Designing a minibinder for a bacterial YdhG-like protein

A tryptophan sits in a loop of this bacterial YdhG-like domain-containing protein, between a lysine and an arginine. It presents a broad aromatic ring with a positive charge on either side.

The target sequence: MEEENSPSQLIDARIEELNDWRGGTLALVRKLIKEADPDVVEEWKWRGVPVWSHAGIICTGETYKSVVKLTFAKGASLEDPASLFNSSLEGNTRRAIDIHEGEKIDEEALKGLIRAAMALNLSTRAGRSQKRSKSA

The starting design, a helical minibinder of 74 residues: GLSEEEIIAEGRRAFFEKVEKVREIRDIEDDKERDKKLDKYYDAYPGFFEEYVKLMLNEAIQREYRRYQKEKKQ

The structures and effects on binding described here came from a structure prediction model, so they are presumably sensible estimates, but none was measured.

At the start, that tryptophan, Trp46, touched binder Met56 in helix 3 and Gln62 and Tyr65 in helix 4. Helix 3 also lay across the target's strands, while helix 2 reached the loops carrying target Tyr64, Ser88 and Arg94. Each new design was made from the best one so far, called the parent.

Glu50Ala, in helix 3, scored far below the starting design. The glutamate had rested against target Ile57 and Ala73, and with alanine the binder could not be placed reliably. Glutamate has a short hydrocarbon stem beneath its charge, and trimming it may have removed useful packing.

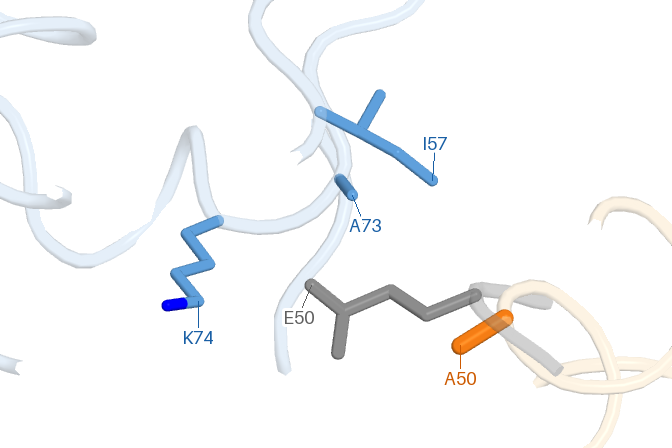
Binder edit Glu50Ala, with the old side chain in gray, the new one in orange, and target Ile57, Ala73 and Lys74 in blue. These views use one predicted model apiece and draw its polar contacts as dashes; the text counts only contacts that most of the models share.

Tyr41Phe + Phe49Tyr + Met56Val was predicted to bind far worse, and gave no dependable arrangement of the complex. Binder Tyr41 had made no lasting contact, but Phe49 had nestled against target Thr71, Ala73 and Arg94, and Met56 had held Trp46 through packing and a backbone hydrogen bond. An added hydroxyl at 49 or a short, branched valine at 56 could each have been responsible.

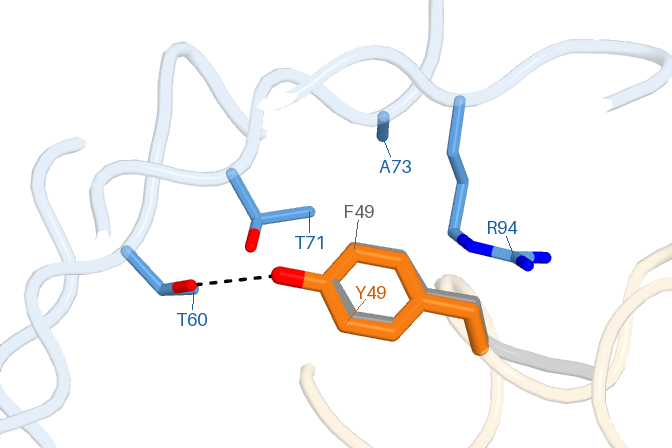
Binder edit Phe49Tyr beside target Thr60, Thr71, Ala73 and Arg94.

Arg23Glu, in helix 1, came out ahead in the prediction. The arginine had put a positive charge close to target Arg47, whereas the glutamate lay against that residue and formed a salt bridge. Turning repulsion into attraction probably explains the gain, even though binder Arg26 now also sat near Arg47. This design became the parent.

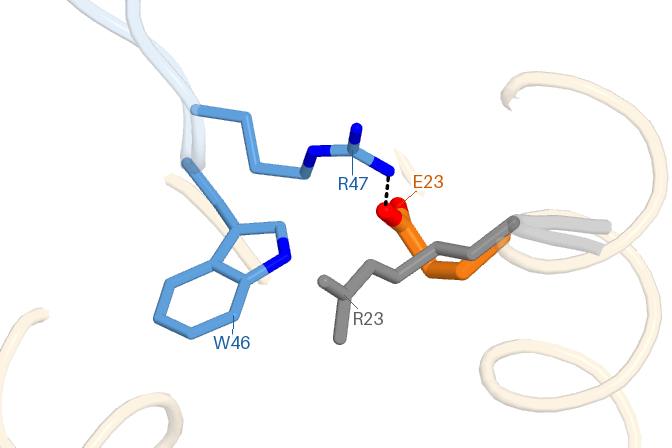
Binder edit Arg23Glu with target Trp46 and Arg47.

With Asp39Asn + Lys54Asn + Leu57Val, predicted affinity was far lower than the parent's. In helix 2, Asn39 still hydrogen-bonded to target Ser88, but the salt bridge to Arg94 gave way to a hydrogen bond. Val57 kept target Glu43 and Val51 while losing Lys45, and position 54 had no stable contact either way. Binder Glu50 also left Ile57 and Ala73. The missing charge at 39 is a plausible cause, though it was not tested alone.

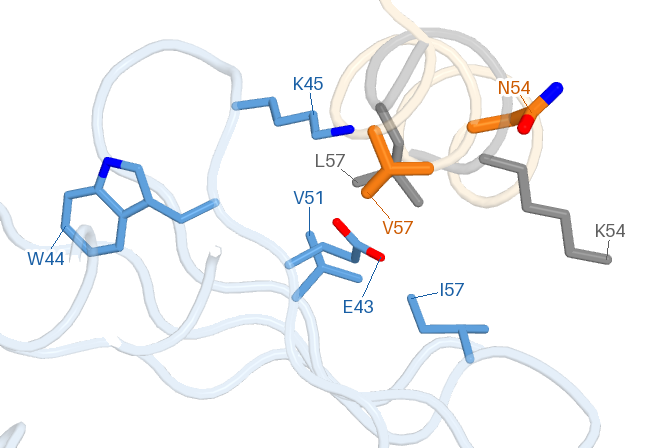
Binder edits Leu57Val and Lys54Asn with target Glu43, Trp44, Lys45, Val51 and Ile57.

Val53Leu was predicted to weaken binding. This helix 3 valine had touched target Lys45, Val51 and Ile57. The longer leucine exchanged Val51 for Thr60, and binder Glu50 lost its contact with Ile57. The extra bulk may have fitted poorly among the neighbouring side chains of this particular parent.

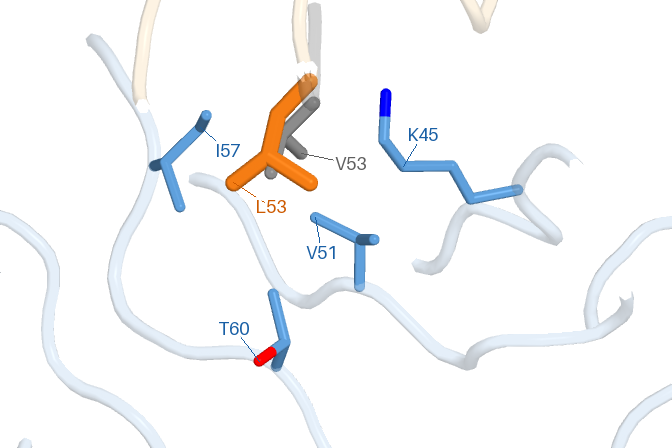
Binder edit Val53Leu among target Lys45, Val51, Ile57 and Thr60.

Asp35Glu + Leu38Ile + Gln62Met scored about level with the parent and was not kept. Binder position 35 traded a salt bridge with target Lys69 for hydrogen bonds to Ser87 and the Ser88 backbone, remaining near the negative Asp98. Position 38 still only grazed Arg94, and methionine at 62 met Trp46 as glutamine had. Gains and losses may have cancelled.

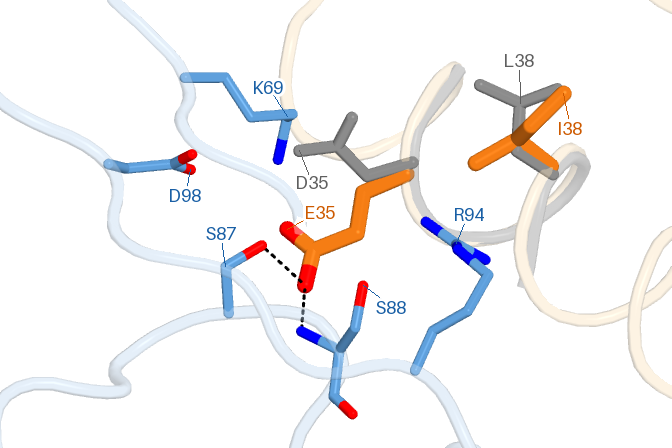
Binder edits Asp35Glu and Leu38Ile with target Lys69, Ser87, Ser88, Arg94 and Asp98.

Asp31Asn + Phe49Arg + Arg66Lys came out far behind in the prediction, with no trustworthy placement of the binder. In the parent, Asp31 had only brushed the target loop around Tyr64, and Arg66 had leaned on Trp46. Suspicion falls most readily on position 49, where a flexible, positive side chain replaced a ring next to target Arg94, but the other edits may have contributed.

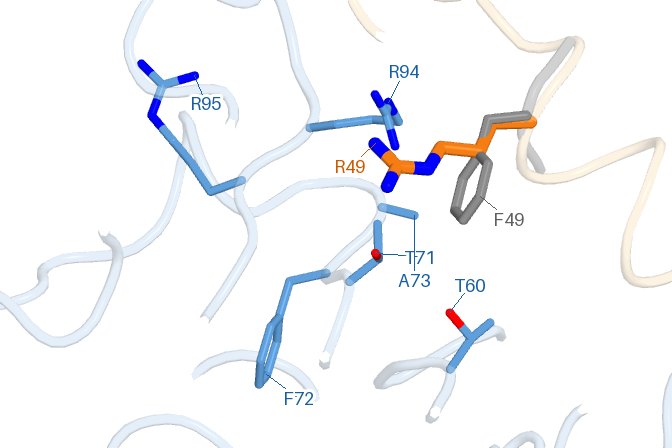
Binder edit Phe49Arg, laid onto the parent's pose, with target Thr60, Thr71, Phe72, Ala73, Arg94 and Arg95.

Asp43Lys left predicted affinity essentially unchanged, so the parent stayed. The helix 2 aspartate had touched target Gly91 and Asn92 and hydrogen-bonded to the Asn92 backbone. Lysine bonded to the Glu90 backbone instead. A loop's backbone offers both donors and acceptors, which may be why either charge was accommodated.

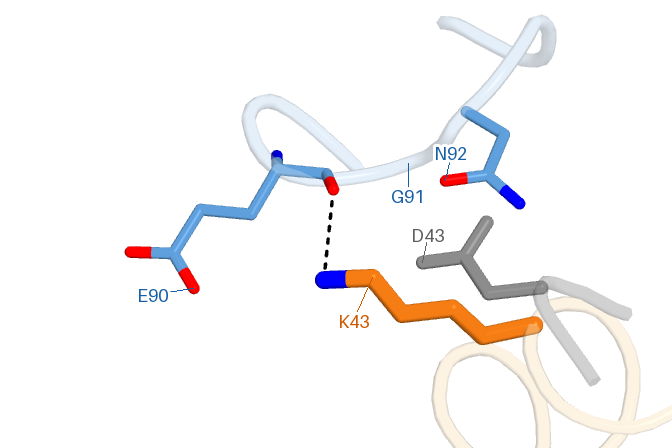
Binder edit Asp43Lys beside target Glu90, Gly91 and Asn92.

Tyr42Glu, also in helix 2, was predicted to weaken binding greatly. Both side chains lay against target Arg94, but the glutamate formed no salt bridge with it, and binder Glu50 lost touch with Ala73. An aromatic ring gives arginine a broad surface to rest on, and an opposite charge was apparently no substitute.

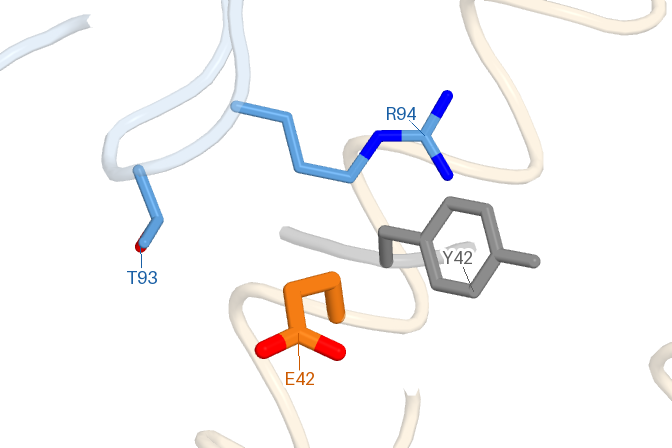
Binder edit Tyr42Glu with target Thr93 and Arg94.

Arg26Glu + Val53Leu + Leu57Val scored above the parent. The edit at 26, in helix 1, removed a positive charge near target Lys45 and Arg47 and added a hydrogen bond to Tyr64, although a salt bridge with Glu62 became a meeting of like charges. Leu53 again reached Thr60, and Val57 touched Glu43, Trp44, Lys45 and Val51.

Leu53 had made the same contacts when it lost on its own, so its company evidently mattered. Charge relief at 26 may have outweighed its cost, or the smaller residue at 57 may have made room for it. All three edits were carried forward.

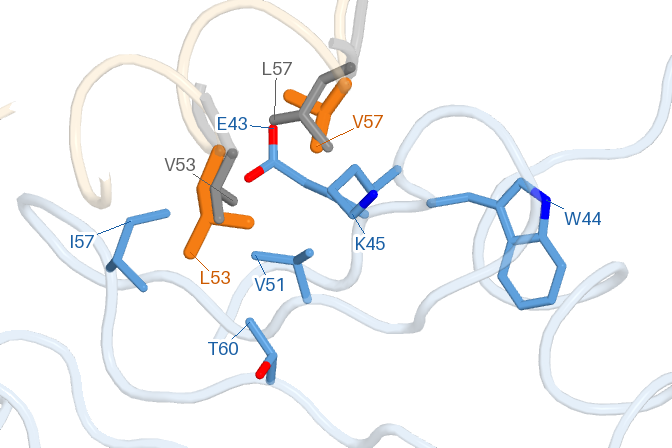
Binder edits Leu57Val and Val53Leu with target Glu43, Trp44, Lys45, Val51, Ile57 and Thr60.

For Tyr52Asp + Met56Tyr + Gln62Leu, predicted affinity was much lower, and no convincing complex emerged. Binder Tyr52 had hydrogen-bonded to target Lys45, while Met56 and Gln62 had both touched Trp46. A rigid tyrosine may have crowded the tryptophan where flexible methionine fitted, and aspartate tends to destabilise helices, but these effects could not be separated.

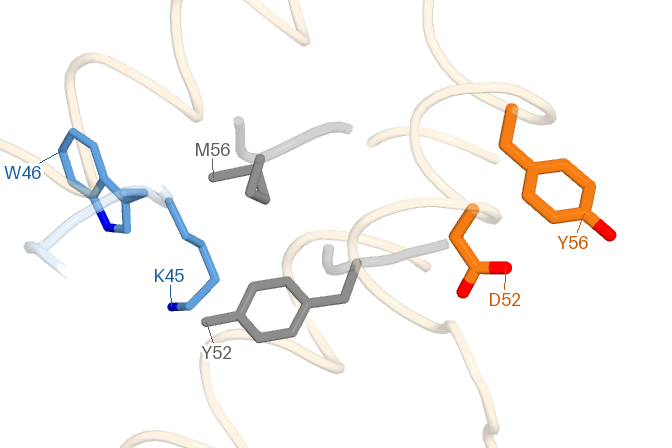
Binder edits Met56Tyr and Tyr52Asp, laid onto the parent's pose, with target Lys45 and Trp46.

Arg34Leu + Phe49Ile + Val57Ile scored far below the parent and left the binder's position uncertain. Each edit altered an existing contact: Arg34 with target Tyr64, Phe49 with the patch around Ala73, and Val57 with the strand from Glu43 to Lys45. Losing either the long arginine or the flat ring could have been costly, and no single edit can be blamed.

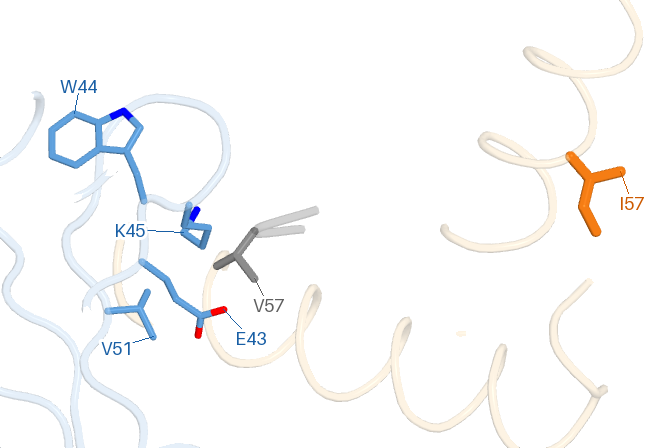
Binder edit Val57Ile, laid onto the parent's pose, with target Glu43, Trp44, Lys45 and Val51.

Glu23Ile + Gln62Leu + Arg66Ile was predicted to bind worse. Ile23 still touched target Trp46 and Arg47 but could not supply the glutamate's hydrogen bond or salt bridge. Leu62 stayed against Trp46, whereas Ile66 lost that contact. A new salt bridge between binder Glu26 and target Lys45 apparently did not make up for these losses.

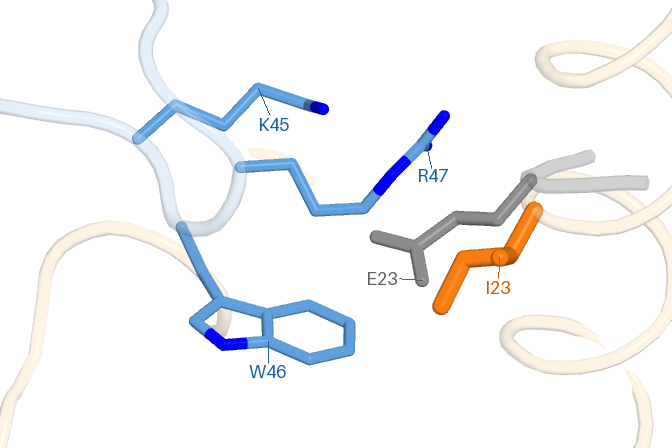
Binder edit Glu23Ile with target Lys45, Trp46 and Arg47.

Tyr52Leu + Lys54Asn + Ile61Val was predicted to strengthen binding. Position 52, in helix 3, gave up its hydrogen bond to target Lys45 and settled against Trp46. Binder Val19, Val22 and Glu23 also closed around that ring as Arg66 left it. Asn54 only skimmed target Ile57, and position 61 remained without a stable contact. A snugger hydrophobic pocket for the tryptophan is the likeliest explanation, though no edit was isolated. All three passed into the new parent.

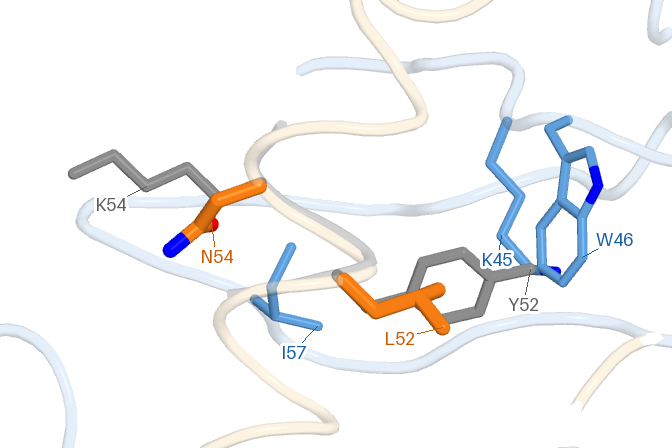
Binder edits Tyr52Leu and Lys54Asn with target Lys45, Trp46 and Ile57.

Asp27Tyr + Asp43Leu + Phe49Asp fell far behind in the prediction, and the binder had no well-defined position. The edits removed binder Asp27's salt bridge with target Arg47, put a nonpolar side chain where Asp43 had bonded to the Asn92 backbone, and replaced the ring at 49 with a small charged group. Any of these could have hurt.

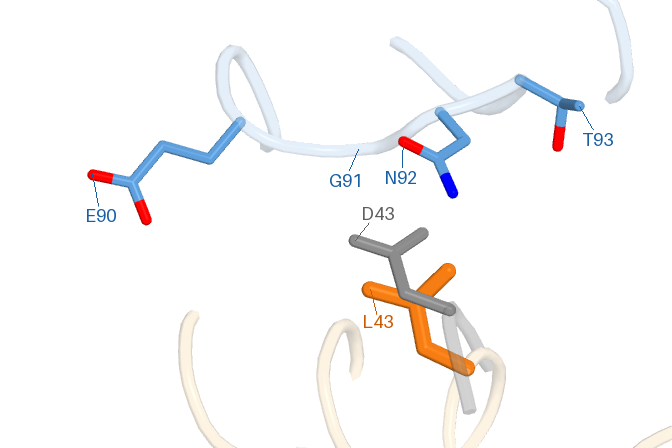
Binder edit Asp43Leu beside target Glu90, Gly91, Asn92 and Thr93.

Glu23Arg + Asp39Tyr + Gln62Asp had far lower predicted affinity and could not be modelled on the target with confidence. The parent's Glu23 and Asp39 had paired with target Arg47 and Arg94, and Gln62 had touched Trp46 while bonding to the Trp44 backbone. Removing both acids probably mattered, as may placing a charge beside the tryptophan.

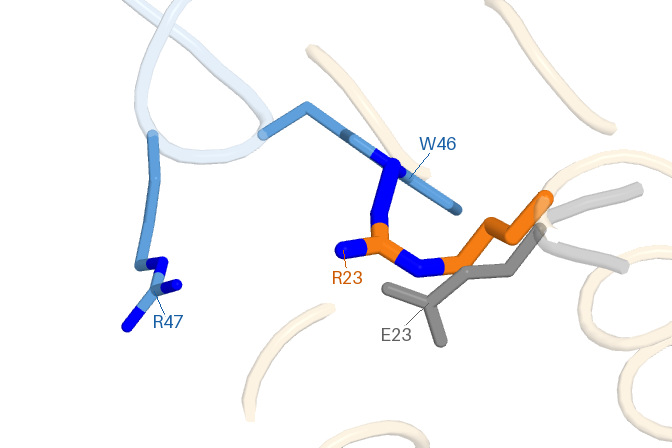
Binder edit Glu23Arg with target Trp46 and Arg47.

Arg34Met, in helix 2, was predicted to bind much worse. Arginine had lain against target Tyr64, but methionine made only glancing contact with Tyr64 and Lys69. The binder shifted, losing the salt bridge from Glu23 to target Arg47 and the hydrogen bond from Glu26 to Tyr64. Arginine's flat, charged tip suits aromatic rings, and this contact may have helped hold helix 1 in place too.

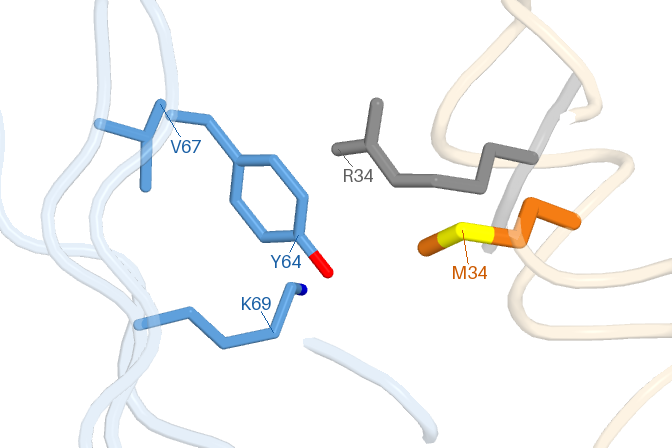
Binder edit Arg34Met with target Tyr64, Val67 and Lys69.

The best design overall carried Arg23Glu + Arg26Glu + Tyr52Leu + Val53Leu + Lys54Asn + Leu57Val + Ile61Val. It was predicted to bind far better than the starting design, and its interface was modelled with confidence.

Its sequence: GLSEEEIIAEGRRAFFEKVEKVEEIEDIEDDKERDKKLDKYYDAYPGFFEELLNLMVNEAVQREYRRYQKEKKQ

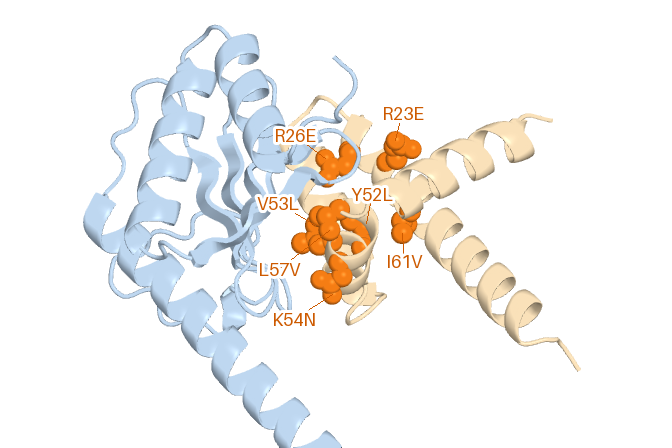
The whole final complex, with the target in pale blue, the binder in pale orange, and side chains that differ from the start as orange spheres.

The predictions favored a binder that surrounded target Trp46 with mostly nonpolar surface, here from Val19, Val22, Leu52, Met56 and Tyr65, with Gln62 alongside. They also favored an acidic helix 1, with Glu23 and Asp27 paired to target Arg47 and Glu26 bonded to Tyr64. Of these, only Glu23 showed its benefit as a lone edit.

Elsewhere, the predictions favored keeping binder Arg34 against target Tyr64, aromatic Tyr42 against Arg94, and glutamate at 50, although the best design's contacts did not explain that last preference. Asp39 and Phe49 also looked worth keeping, though they were only ever changed alongside other edits. Positions 53 and 57 suited aliphatic side chains, best judged together with their neighbours, while position 43 accepted either charge. The things to avoid were a positive charge facing target Arg47, the loss of aromatic rings near Arg94, and the removal of acids paired with either arginine.